Student: The target is a PadR N-terminal domain-containing protein, a transcription regulator from the Terrabacteria group, and the chain shown may be only one domain of it. PadR-family proteins typically bind DNA and switch genes off. The binder is a nanobody of 113 residues.
Target sequence: MVQKRELIKGNSDSLLLCLLAQQAMYGYQIIKELEKRSQGYFQFKEGTLYPALHRLEKAGLIIGKWQMLANGRPRRYYHLTAKGHAKLSTERVQWQDFINAVNLILQPAEI
Starting nanobody, our first template: QVQLQESGGGLVQPGGSLRLSCAASGTLSSIYSLGWYRQAPGKERELVASIDGSGFGAYAESVEGRFTISRDNVKNTLYLQMNSLKPEDTAMYYCRDLFGTSWGQGTQVTVSS

A model of the two together, with the target as the first chain:
């Protein structure tokens, strides 16, 4: 649905920050976790994910660190910074306010 | 479900130190981030420090350089070492995973001369 894509487009940074606030992850891991936790609703591609991660890192909201897996392959793990936690806190309030406002319009409260 | 219980609070003079402990009733995930929050009277709860599965710590600006978060996966315990305590650090302190659904009773820290 086009509406689904527009909601995702406006909130992708918040989704990434929220996931990384829970757990440090490398890029492919982020794709899989978003899909799993959303029951398939969010299906990010690498071409969409990595530019967003780069933008967030450049803004100081996340930091990437190289770590060797047990099999000797290096992975870049992303961690949420203190600045990232602060940004996420603000965006969660804004997102909650938006959803509440939409619900008042679409599903008027019954007293 | 893993239950977390805070301890180690108390009354301390400015400049003093305390170490808070957060004991888990089950096995703490080595992957998920854990954190310490605090709430002063009349204020909202705020994240004080977090630690992820790799041991990376992130700190609120007001406590950076004074507080250290750590975890011991063998003992299933999360710690917050608080040094150079200030009256502004007076609050109820809580631990939990960053997306947990409930709060424990917390442990009171009071910094007063």
């Amino acid at each position: 649905m086009v509406q689904k894509r527009e909601l995702i487009k406006g909130n992708s940074d918040s989704l990434l920050l929220c996931l990384l606030a829970q757990q440090a992850m490398y890029g492919y891991q982020i794709i899989k976790e978003l899909e799993k936790r959303s029951q398939g609703y969010f299906q990010f591609k690498e071409g969409t994910l990595y530019p967003a991660l780069h933008r967030l890192e450049k803004a100081g909201l996340i930091i990437g660190k190289w770590q060797m897996l047990a099999n000797g392959r290096p992975r870049r793990y992303y961690h949420l910074t203190a600045k990232g936690h602060a940004k996420l806190s603000t965006e969660r309030v804004q997102w909650q306010d938006f959803i509440n406002a939409v619900n008042l319009i679409l599903q008027p409260a019954e007293i | 479900q893993v239950q977390l219980q805070e301890s180690g609070g108390g009354l301390v003079q400015p400049g003093g130190s305390l170490r808070l402990s957060c004991a888990a009733s089950g096995t703490l995930s080595s992957i998920y981030s854990l954190g310490w929050y605090r709430q002063a009277p009349g204020k909202e709860r705020e994240l004080v420090a977090s630690i992820d599965g790799s041991g990376f710590g992130a700190y609120a600006e007001s406590v950076e350089g004074r507080f250290t978060i750590s975890r011991d996966n063998v003992k299933n315990t999360l710690y917050l070492q608080m040094n150079s305590l200030k009256p502004e650090d007076t609050a109820m302190y809580y631990c939990r995973d960053l997306f947990g659904t409930s709060w424990g009773q917390g442990t009171q820290v009071t910094v007063s001369s």
Where on the target does the nanobody sit?

Tutor: On a patch built from three kinds of structure. Helices supply Leu20, Ala21, Gln22, Ala82 and His85; strands supply Ile63, Lys65, Gln67, Met68, Tyr77, His79 and Leu80; loops supply Gln23, Ala24 and Thr81. So the target offers small alanines, polar glutamines, two histidines and some greasy surface. Structures and binding verdicts alike are computed here, not measured. Numbers simply count along each chain, so they are not a standard antibody scheme.

Student: And how does the starting nanobody hold on in the model?

Tutor: In CDR1, Ile31 packs against the target's Gln23, and Ser33 hydrogen-bonds to the backbone of Ala21 and Gln22. In CDR2, Ser50 bonds to His85, Asp52 bonds to His79, Phe56 covers Ile63, Lys65 and His79, and Ala58 rests on Thr81. In CDR3, Leu98 meets Ala21 and His85, while Phe99 meets Cys18, Ala21, Gln22 and Arg92. Leu47, from the framework, also packs on His85.

Student: Take CDR1 first. What does glycine in place of Ser33 do?

Tutor: This mutation is predicted to be deleterious, so the template stays as it is. The serine side chain bonds to the backbone of the target's Ala21 and Gln22, and the binder's own backbone at this position also pairs with Gln22. With glycine, the model finds no placement it can trust. A likely reason is that glycine has no side chain with which to make the first of those bonds.

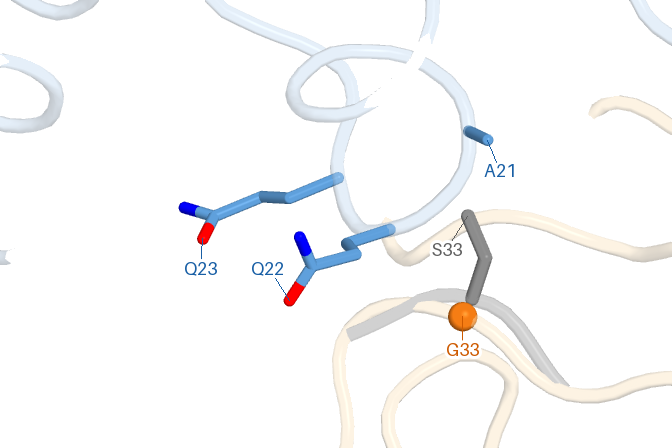
Glycine in place of Ser33, laid onto the earlier design's pose, with the old side chain gray, the new one orange and target residues Ala21, Gln22 and Gln23 blue. The close-ups each come from a single predicted structure, whose polar contacts are dashed; the discussion ignores those that don't recur across predictions.

Student: Next, asparagine in place of Ser50, in CDR2.

Tutor: The model calls it neutral, and the template is kept. Asn50 still hydrogen-bonds to the target's His85 and packs against it, as Ser50 does; both are polar, which probably explains the match. The surroundings shift, though. Ile31 loses its packing on Gln23, Ser33 its backbone pairing with Gln22, and Asp52 its bond to His79, while Gly53 gains a backbone pairing with Gln22.

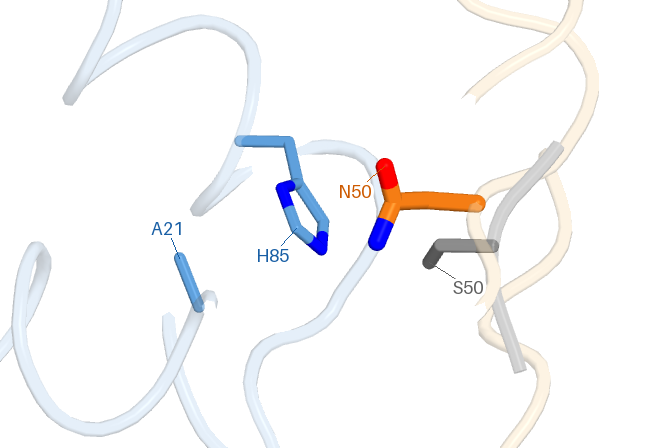
Asparagine in place of Ser50, with target residues Ala21 and His85.

Student: In CDR3, what about valine in place of Phe99?

Tutor: That candidate is more likely to bind, by the model, and it becomes the new template. Phe99 packs on the target's Cys18, Ala21, Gln22 and Arg92, whereas the smaller Val99 packs on Gln22 alone. Fewer contacts with a better prediction is a puzzle that the contact list does not solve.

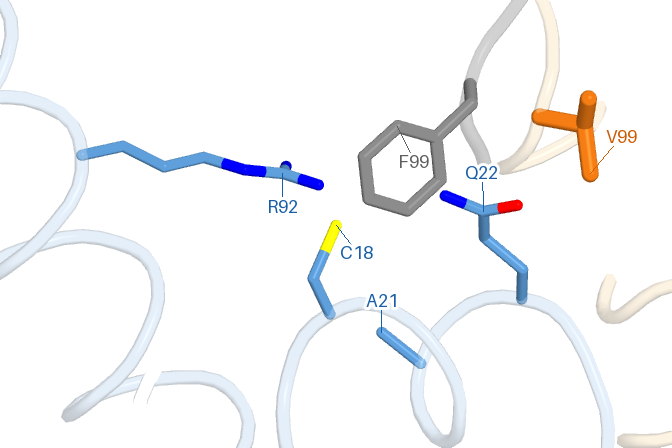
Valine in place of Phe99, with target residues Cys18, Ala21, Gln22 and Arg92.

Student: With Val99 in the template, try serine in place of Asp52, in CDR2.

Tutor: It is predicted to weaken binding by a large margin, and the template does not change. Asp52 hydrogen-bonds to the target's His79; with Ser52 the modelled complex is too uncertain to read any contact from. Serine is polar but shorter and uncharged, so the loss of the negative charge near a histidine may be what matters.

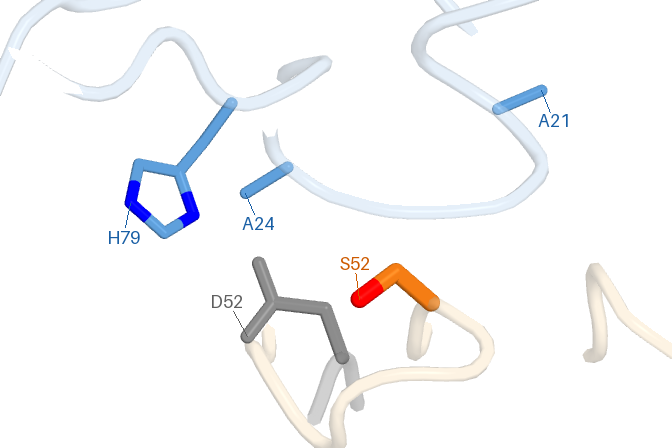
Serine in place of Asp52, with target residues Ala21, Ala24 and His79.

Student: And alanine in place of Phe56, also in CDR2?

Tutor: This one strongly underperforms the template in silico and is dropped. Phe56 lays its ring against the target's Ile63, Lys65 and His79. For Ala56 there is no dependable pose. Alanine is far too small to replace a broad aromatic surface, which is the probable cause.

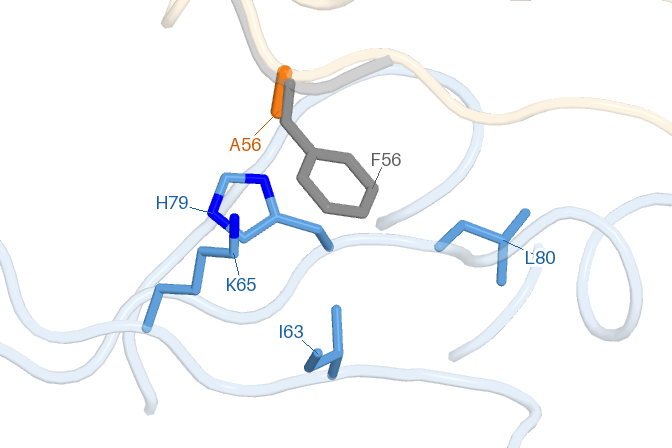
Alanine in place of Phe56, laid onto the earlier design's pose, with target residues Ile63, Lys65, His79 and Leu80.

Student: How about lysine in place of Tyr59, near the end of CDR2?

Tutor: It is predicted to be beneficial, and Lys59 joins Val99 in the template. Yet position 59 sits at the margin: Tyr59 only grazes the target's Ala82, and so does Lys59. Nothing in the contacts accounts for the gain.

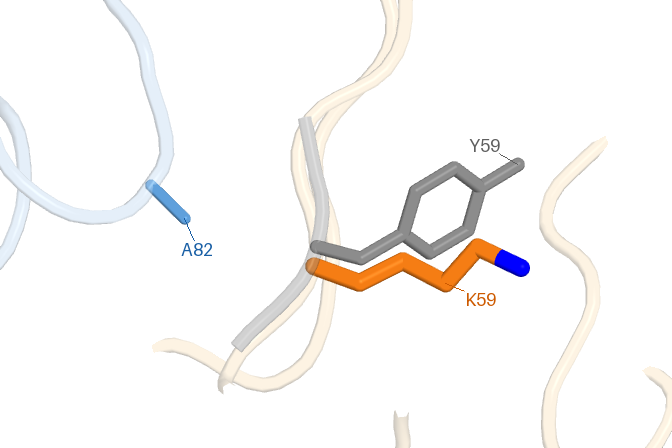
Lysine in place of Tyr59, with target residue Ala82.

Student: Now a candidate with two mutations: alanine in place of Ile31 in CDR1, and tryptophan in place of Ser54 in CDR2.

Tutor: Together they are predicted to strengthen binding, and both enter the template. Ser54 makes only glancing contact with the target's Gln67 and His79, while Trp54 packs on Gln67, Tyr77 and His79. In CDR1, Ile31 merely brushes Gln22 and Gln23 in this template, and Ala31 packs on Gln23. The large aromatic side chain plausibly helps by covering more of the strands, but the pair does not show which mutation earns the gain.

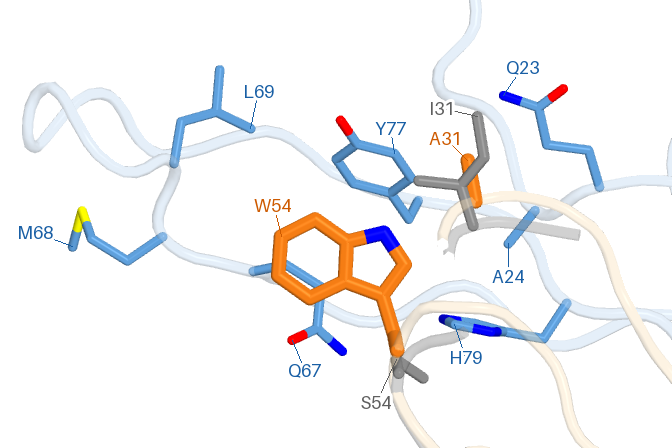
Tryptophan in place of Ser54 and alanine in place of Ile31, with target residues Gln23, Ala24, Gln67, Met68, Leu69, Tyr77 and His79.

Student: Back to CDR3, with glutamate in place of Leu98.

Tutor: By the model this candidate is much less likely to bind, so Leu98 stays. Leu98 packs on the target's Ala21; Glu98 makes only slight contact with Ala21 and Gln22. Other contacts move too. Ala31 swaps Gln23 for Ala24, Trp54 also reaches Ala24, Ser33 loses its bond to the backbone of Ala21, and Leu47 comes off His85. A charged side chain is probably a poor partner for a small nonpolar alanine.

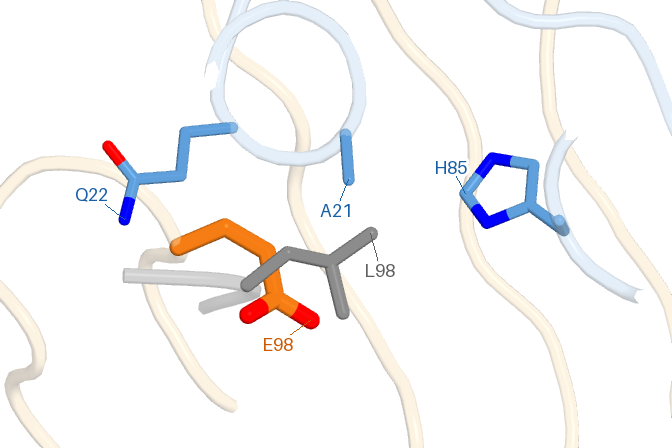
Glutamate in place of Leu98, with target residues Ala21, Gln22 and His85.

Student: Asparagine in place of Ser50 has been tried on the starting design. What does it do on the current template?

Tutor: Here it is predicted to be strongly deleterious, and Ser50 is retained. Ser50 hydrogen-bonds to the target's His85, but this time Asn50 yields no reliable pose. The same swap is neutral in the starting design, so its effect depends on the rest of the nanobody. The contacts do not reveal why.

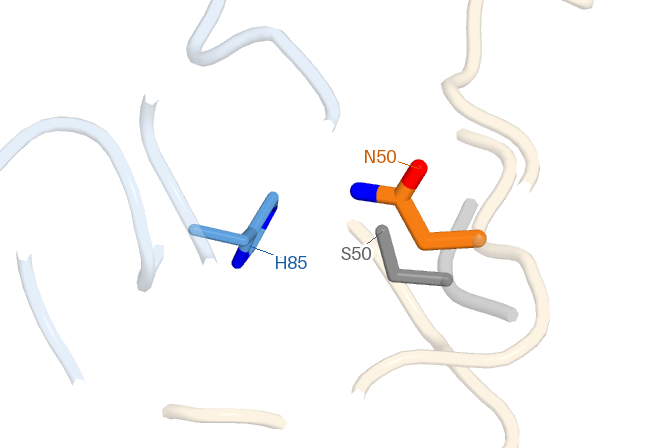
Asparagine in place of Ser50 on the later template, with target residue His85.

Student: Another double: leucine in place of Ala31 and leucine in place of Asp52.

Tutor: The pair falls far below the template in silico, and neither mutation is kept. Ala31 packs on the target's Gln23, while Asp52 packs on Ala24 and hydrogen-bonds to His79. The model cannot place the double mutant with confidence. Leucine's side chain cannot form a hydrogen bond, so the loss at 52 is a reasonable suspect, though the pair does not isolate it.

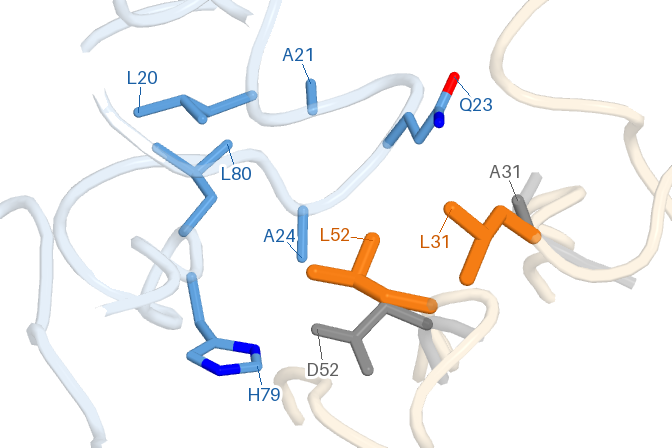
Leucine in place of Ala31 and of Asp52, laid onto the earlier design's pose, with target residues Leu20, Ala21, Gln23, Ala24, His79 and Leu80.

Student: Then tyrosine in place of Lys59, which restores the starting residue?

Tutor: It outperforms the template in silico, so Tyr59 returns. Like lysine before it, tyrosine scarcely meets the target's Ala82. Since both directions of this swap are predicted to help, each in its own background, position 59 shows no steady preference, and the contacts offer no explanation.

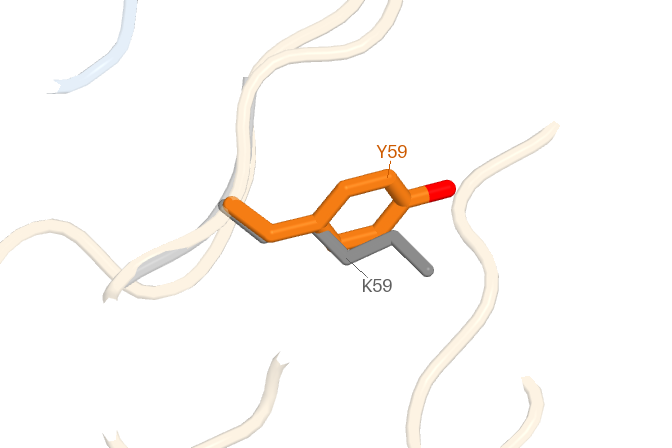
Tyrosine in place of Lys59, with no target residue close enough to be drawn.

Student: Two more together: asparagine in place of Tyr32 in CDR1, and isoleucine in place of Tyr59.

Tutor: This candidate is predicted to be beneficial, and both mutations are carried forward. Tyr32 packs on the target's Gln23; Asn32 hydrogen-bonds to it instead, a sensible match of two polar side chains. Ile59 still only skims Ala82. Nearby, Ser33 gains a side-chain bond to the backbone of Gln22, while Ala31 gives up its packing on Gln23. Asn32 has the clearer new contact, but the credit cannot be divided.

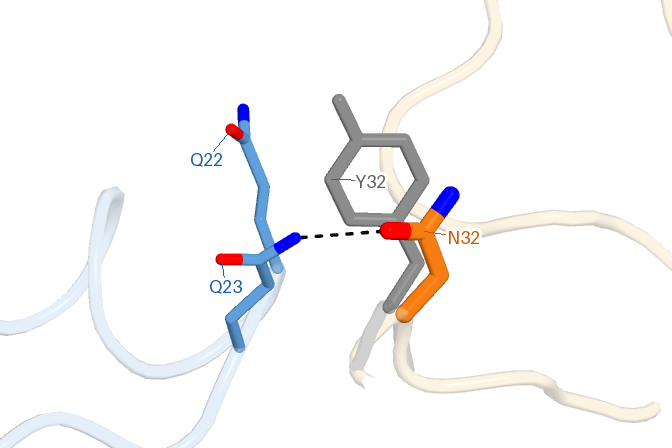
Asparagine in place of Tyr32, with target residues Gln22 and Gln23.

Student: What if isoleucine replaces Ala31 and serine replaces Trp54, putting both starting residues back?

Tutor: The double reversal is predicted to weaken binding, and the template holds. Ile31 does pack on the target's Gln23, which Ala31 only brushes here. Ser54, however, drops to faint contact with Gln67 and His79, where Trp54 packs on Gln67, Tyr77 and His79. Losing that aromatic surface is the likelier cause, but again the two changes come as a pair.

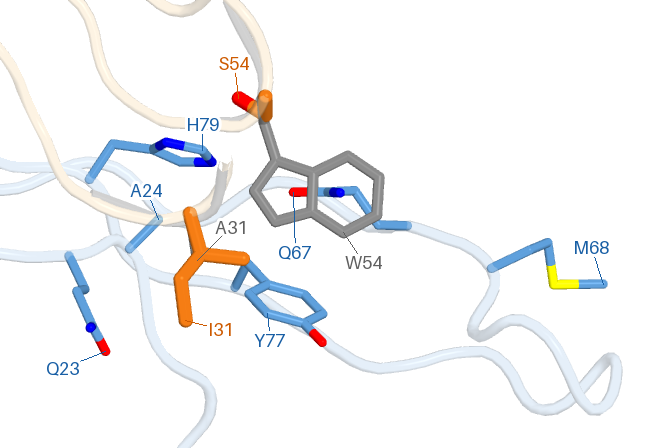
Serine in place of Trp54 and isoleucine in place of Ala31, with target residues Gln23, Ala24, Gln67, Met68, Tyr77 and His79.

Student: Consider aspartate in place of Ser33, combined with proline in place of Asp52.

Tutor: The model rates this pair much less likely to bind, and the template is untouched. Ser33 bonds to the backbone of the target's Ala21 and Gln22 and packs on Gln22; Asp52 bonds to His79. No trustworthy pose emerges for the double mutant. Proline's side chain cannot hydrogen-bond and carries no charge, which may contribute, but this candidate alone cannot apportion the loss.

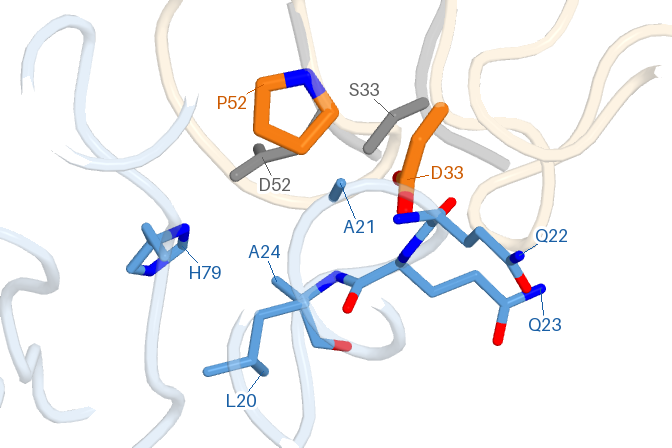
Aspartate in place of Ser33 and proline in place of Asp52, laid onto the earlier design's pose, with target residues Leu20, Ala21, Gln22, Gln23, Ala24 and His79.

Student: And tyrosine in place of Asp52, by itself?

Tutor: Strongly deleterious, the model predicts, so Asp52 remains. The hydrogen bond to the target's His79 is again the contact at stake, and again the mutant has no pose worth reading. Tyrosine can hydrogen-bond, but it is bulky and lacks aspartate's negative charge, as serine does. That fits the idea that the charge matters here.

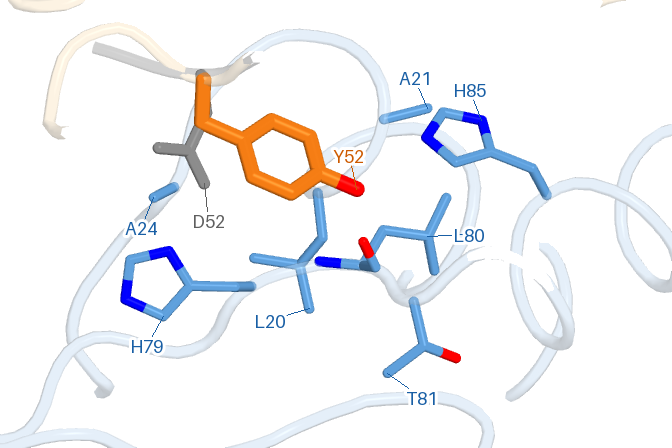
Tyrosine in place of Asp52, laid onto the earlier design's pose, with target residues Leu20, Ala21, Ala24, His79, Leu80, Thr81 and His85.

Student: Now aspartate in place of Ser33 as a single mutation.

Tutor: On its own it is predicted to weaken binding severely, and the template keeps Ser33. So this change is enough by itself to spoil the prediction, which bears on the earlier pair with proline. Ser33 fits against the target's Ala21 and Gln22 as a small, neutral, polar residue; aspartate is larger and negatively charged, which probably suits that spot badly.

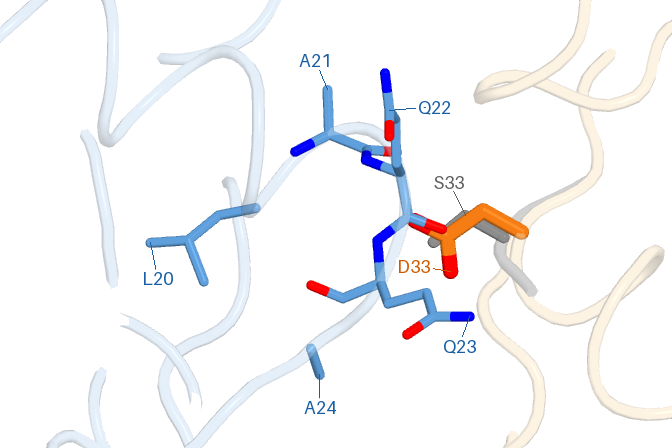
Aspartate in place of Ser33, laid onto the earlier design's pose, with target residues Leu20, Ala21, Gln22, Gln23 and Ala24.

Student: The same aspartate at 33, joined by asparagine in place of Ser50?

Tutor: This candidate also underperforms the template by a wide margin in silico, and it is set aside. At stake are Ser33's bonds to the target's Ala21 and Gln22 and Ser50's bond to His85, and no pose is firm enough to show what replaces them. Aspartate at 33 is sufficient to explain the drop, so the pair says little new about asparagine.

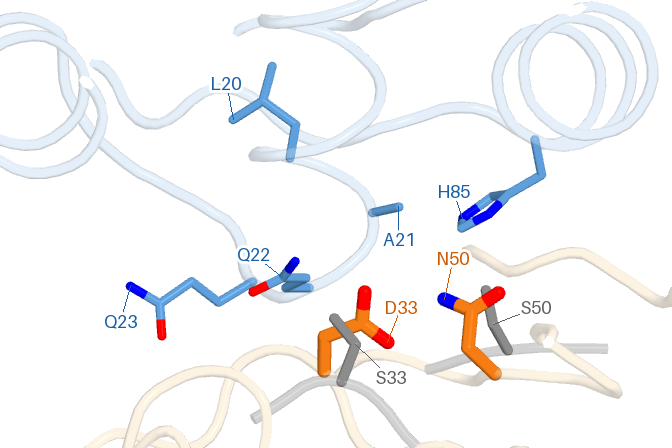
Aspartate in place of Ser33 and asparagine in place of Ser50, with target residues Leu20, Ala21, Gln22, Gln23 and His85.

Student: What about glutamine in place of Asn32 with arginine in place of Ser33?

Tutor: Binding is predicted to be far weaker, and the template stands. Asn32 hydrogen-bonds to the target's Gln23, and Ser33 holds the backbone of Ala21 and Gln22; the mutant gives no credible pose. Arginine is much larger than serine and positively charged, so it is a plausible culprit, but the longer glutamine may share the blame.

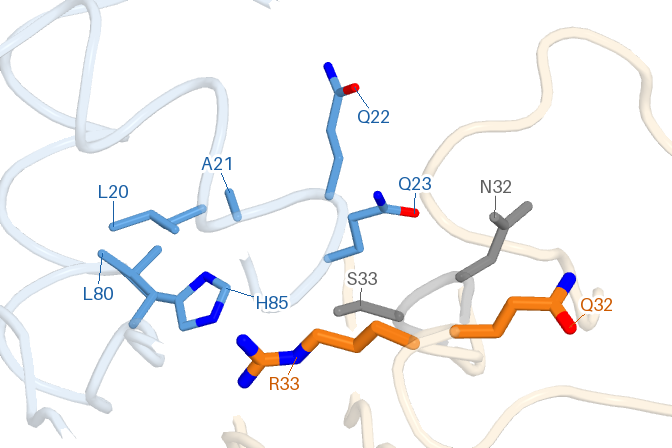
Arginine in place of Ser33 and glutamine in place of Asn32, with target residues Leu20, Ala21, Gln22, Gln23, Leu80 and His85.

Student: Which design is the best overall, then?

Tutor: The current template, which differs from the start by Ala31, Asn32, Trp54, Ile59 and Val99. It is predicted to be far better than the starting nanobody, with a confidently modelled interface, though whether it really binds is unknown.
Final nanobody: QVQLQESGGGLVQPGGSLRLSCAASGTLSSANSLGWYRQAPGKERELVASIDGWGFGAIAESVEGRFTISRDNVKNTLYLQMNSLKPEDTAMYYCRDLVGTSWGQGTQVTVSS

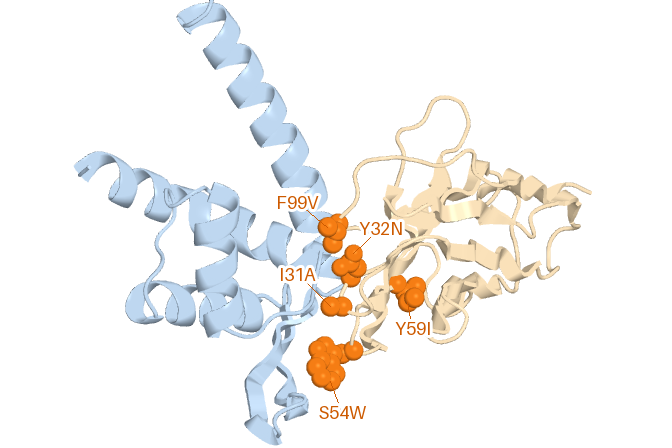
The whole final complex, with the target pale blue, the binder pale orange, and the side chains that differ from the start as orange spheres.

Student: So what does this target want from a binder?

Tutor: The predictions favor a small, neutral, polar residue at binder position 33, facing the target's Ala21 and Gln22. Serine does this; glycine is worse and aspartate far worse. At 52 they favor aspartate beside His79: serine and tyrosine each fail alone, and leucine and proline fail in pairs. At 56 they favor a broad aromatic over Ile63, Lys65 and His79, though alanine is the only substitute tried.

Tryptophan at 54 looks useful across Gln67, Tyr77 and His79, but it always changes along with position 31, so its share is unproven. Asparagine at 32 suits Gln23, with similar doubt because it arrives with Ile59. Serine at 50 is the safer partner for His85, since asparagine is tolerated in one background and not in another. At 98, leucine is preferred to glutamate, even though Leu98 is not among the final design's listed contacts. At 99, valine beats phenylalanine for reasons the contacts leave open, and 59 accepts tyrosine, lysine or isoleucine. Leu47 and Ala58 also touch the target but are never varied.

What the predictions advise against is adding charge at 33 or 98, removing it at 52, or shrinking the aromatic at 56.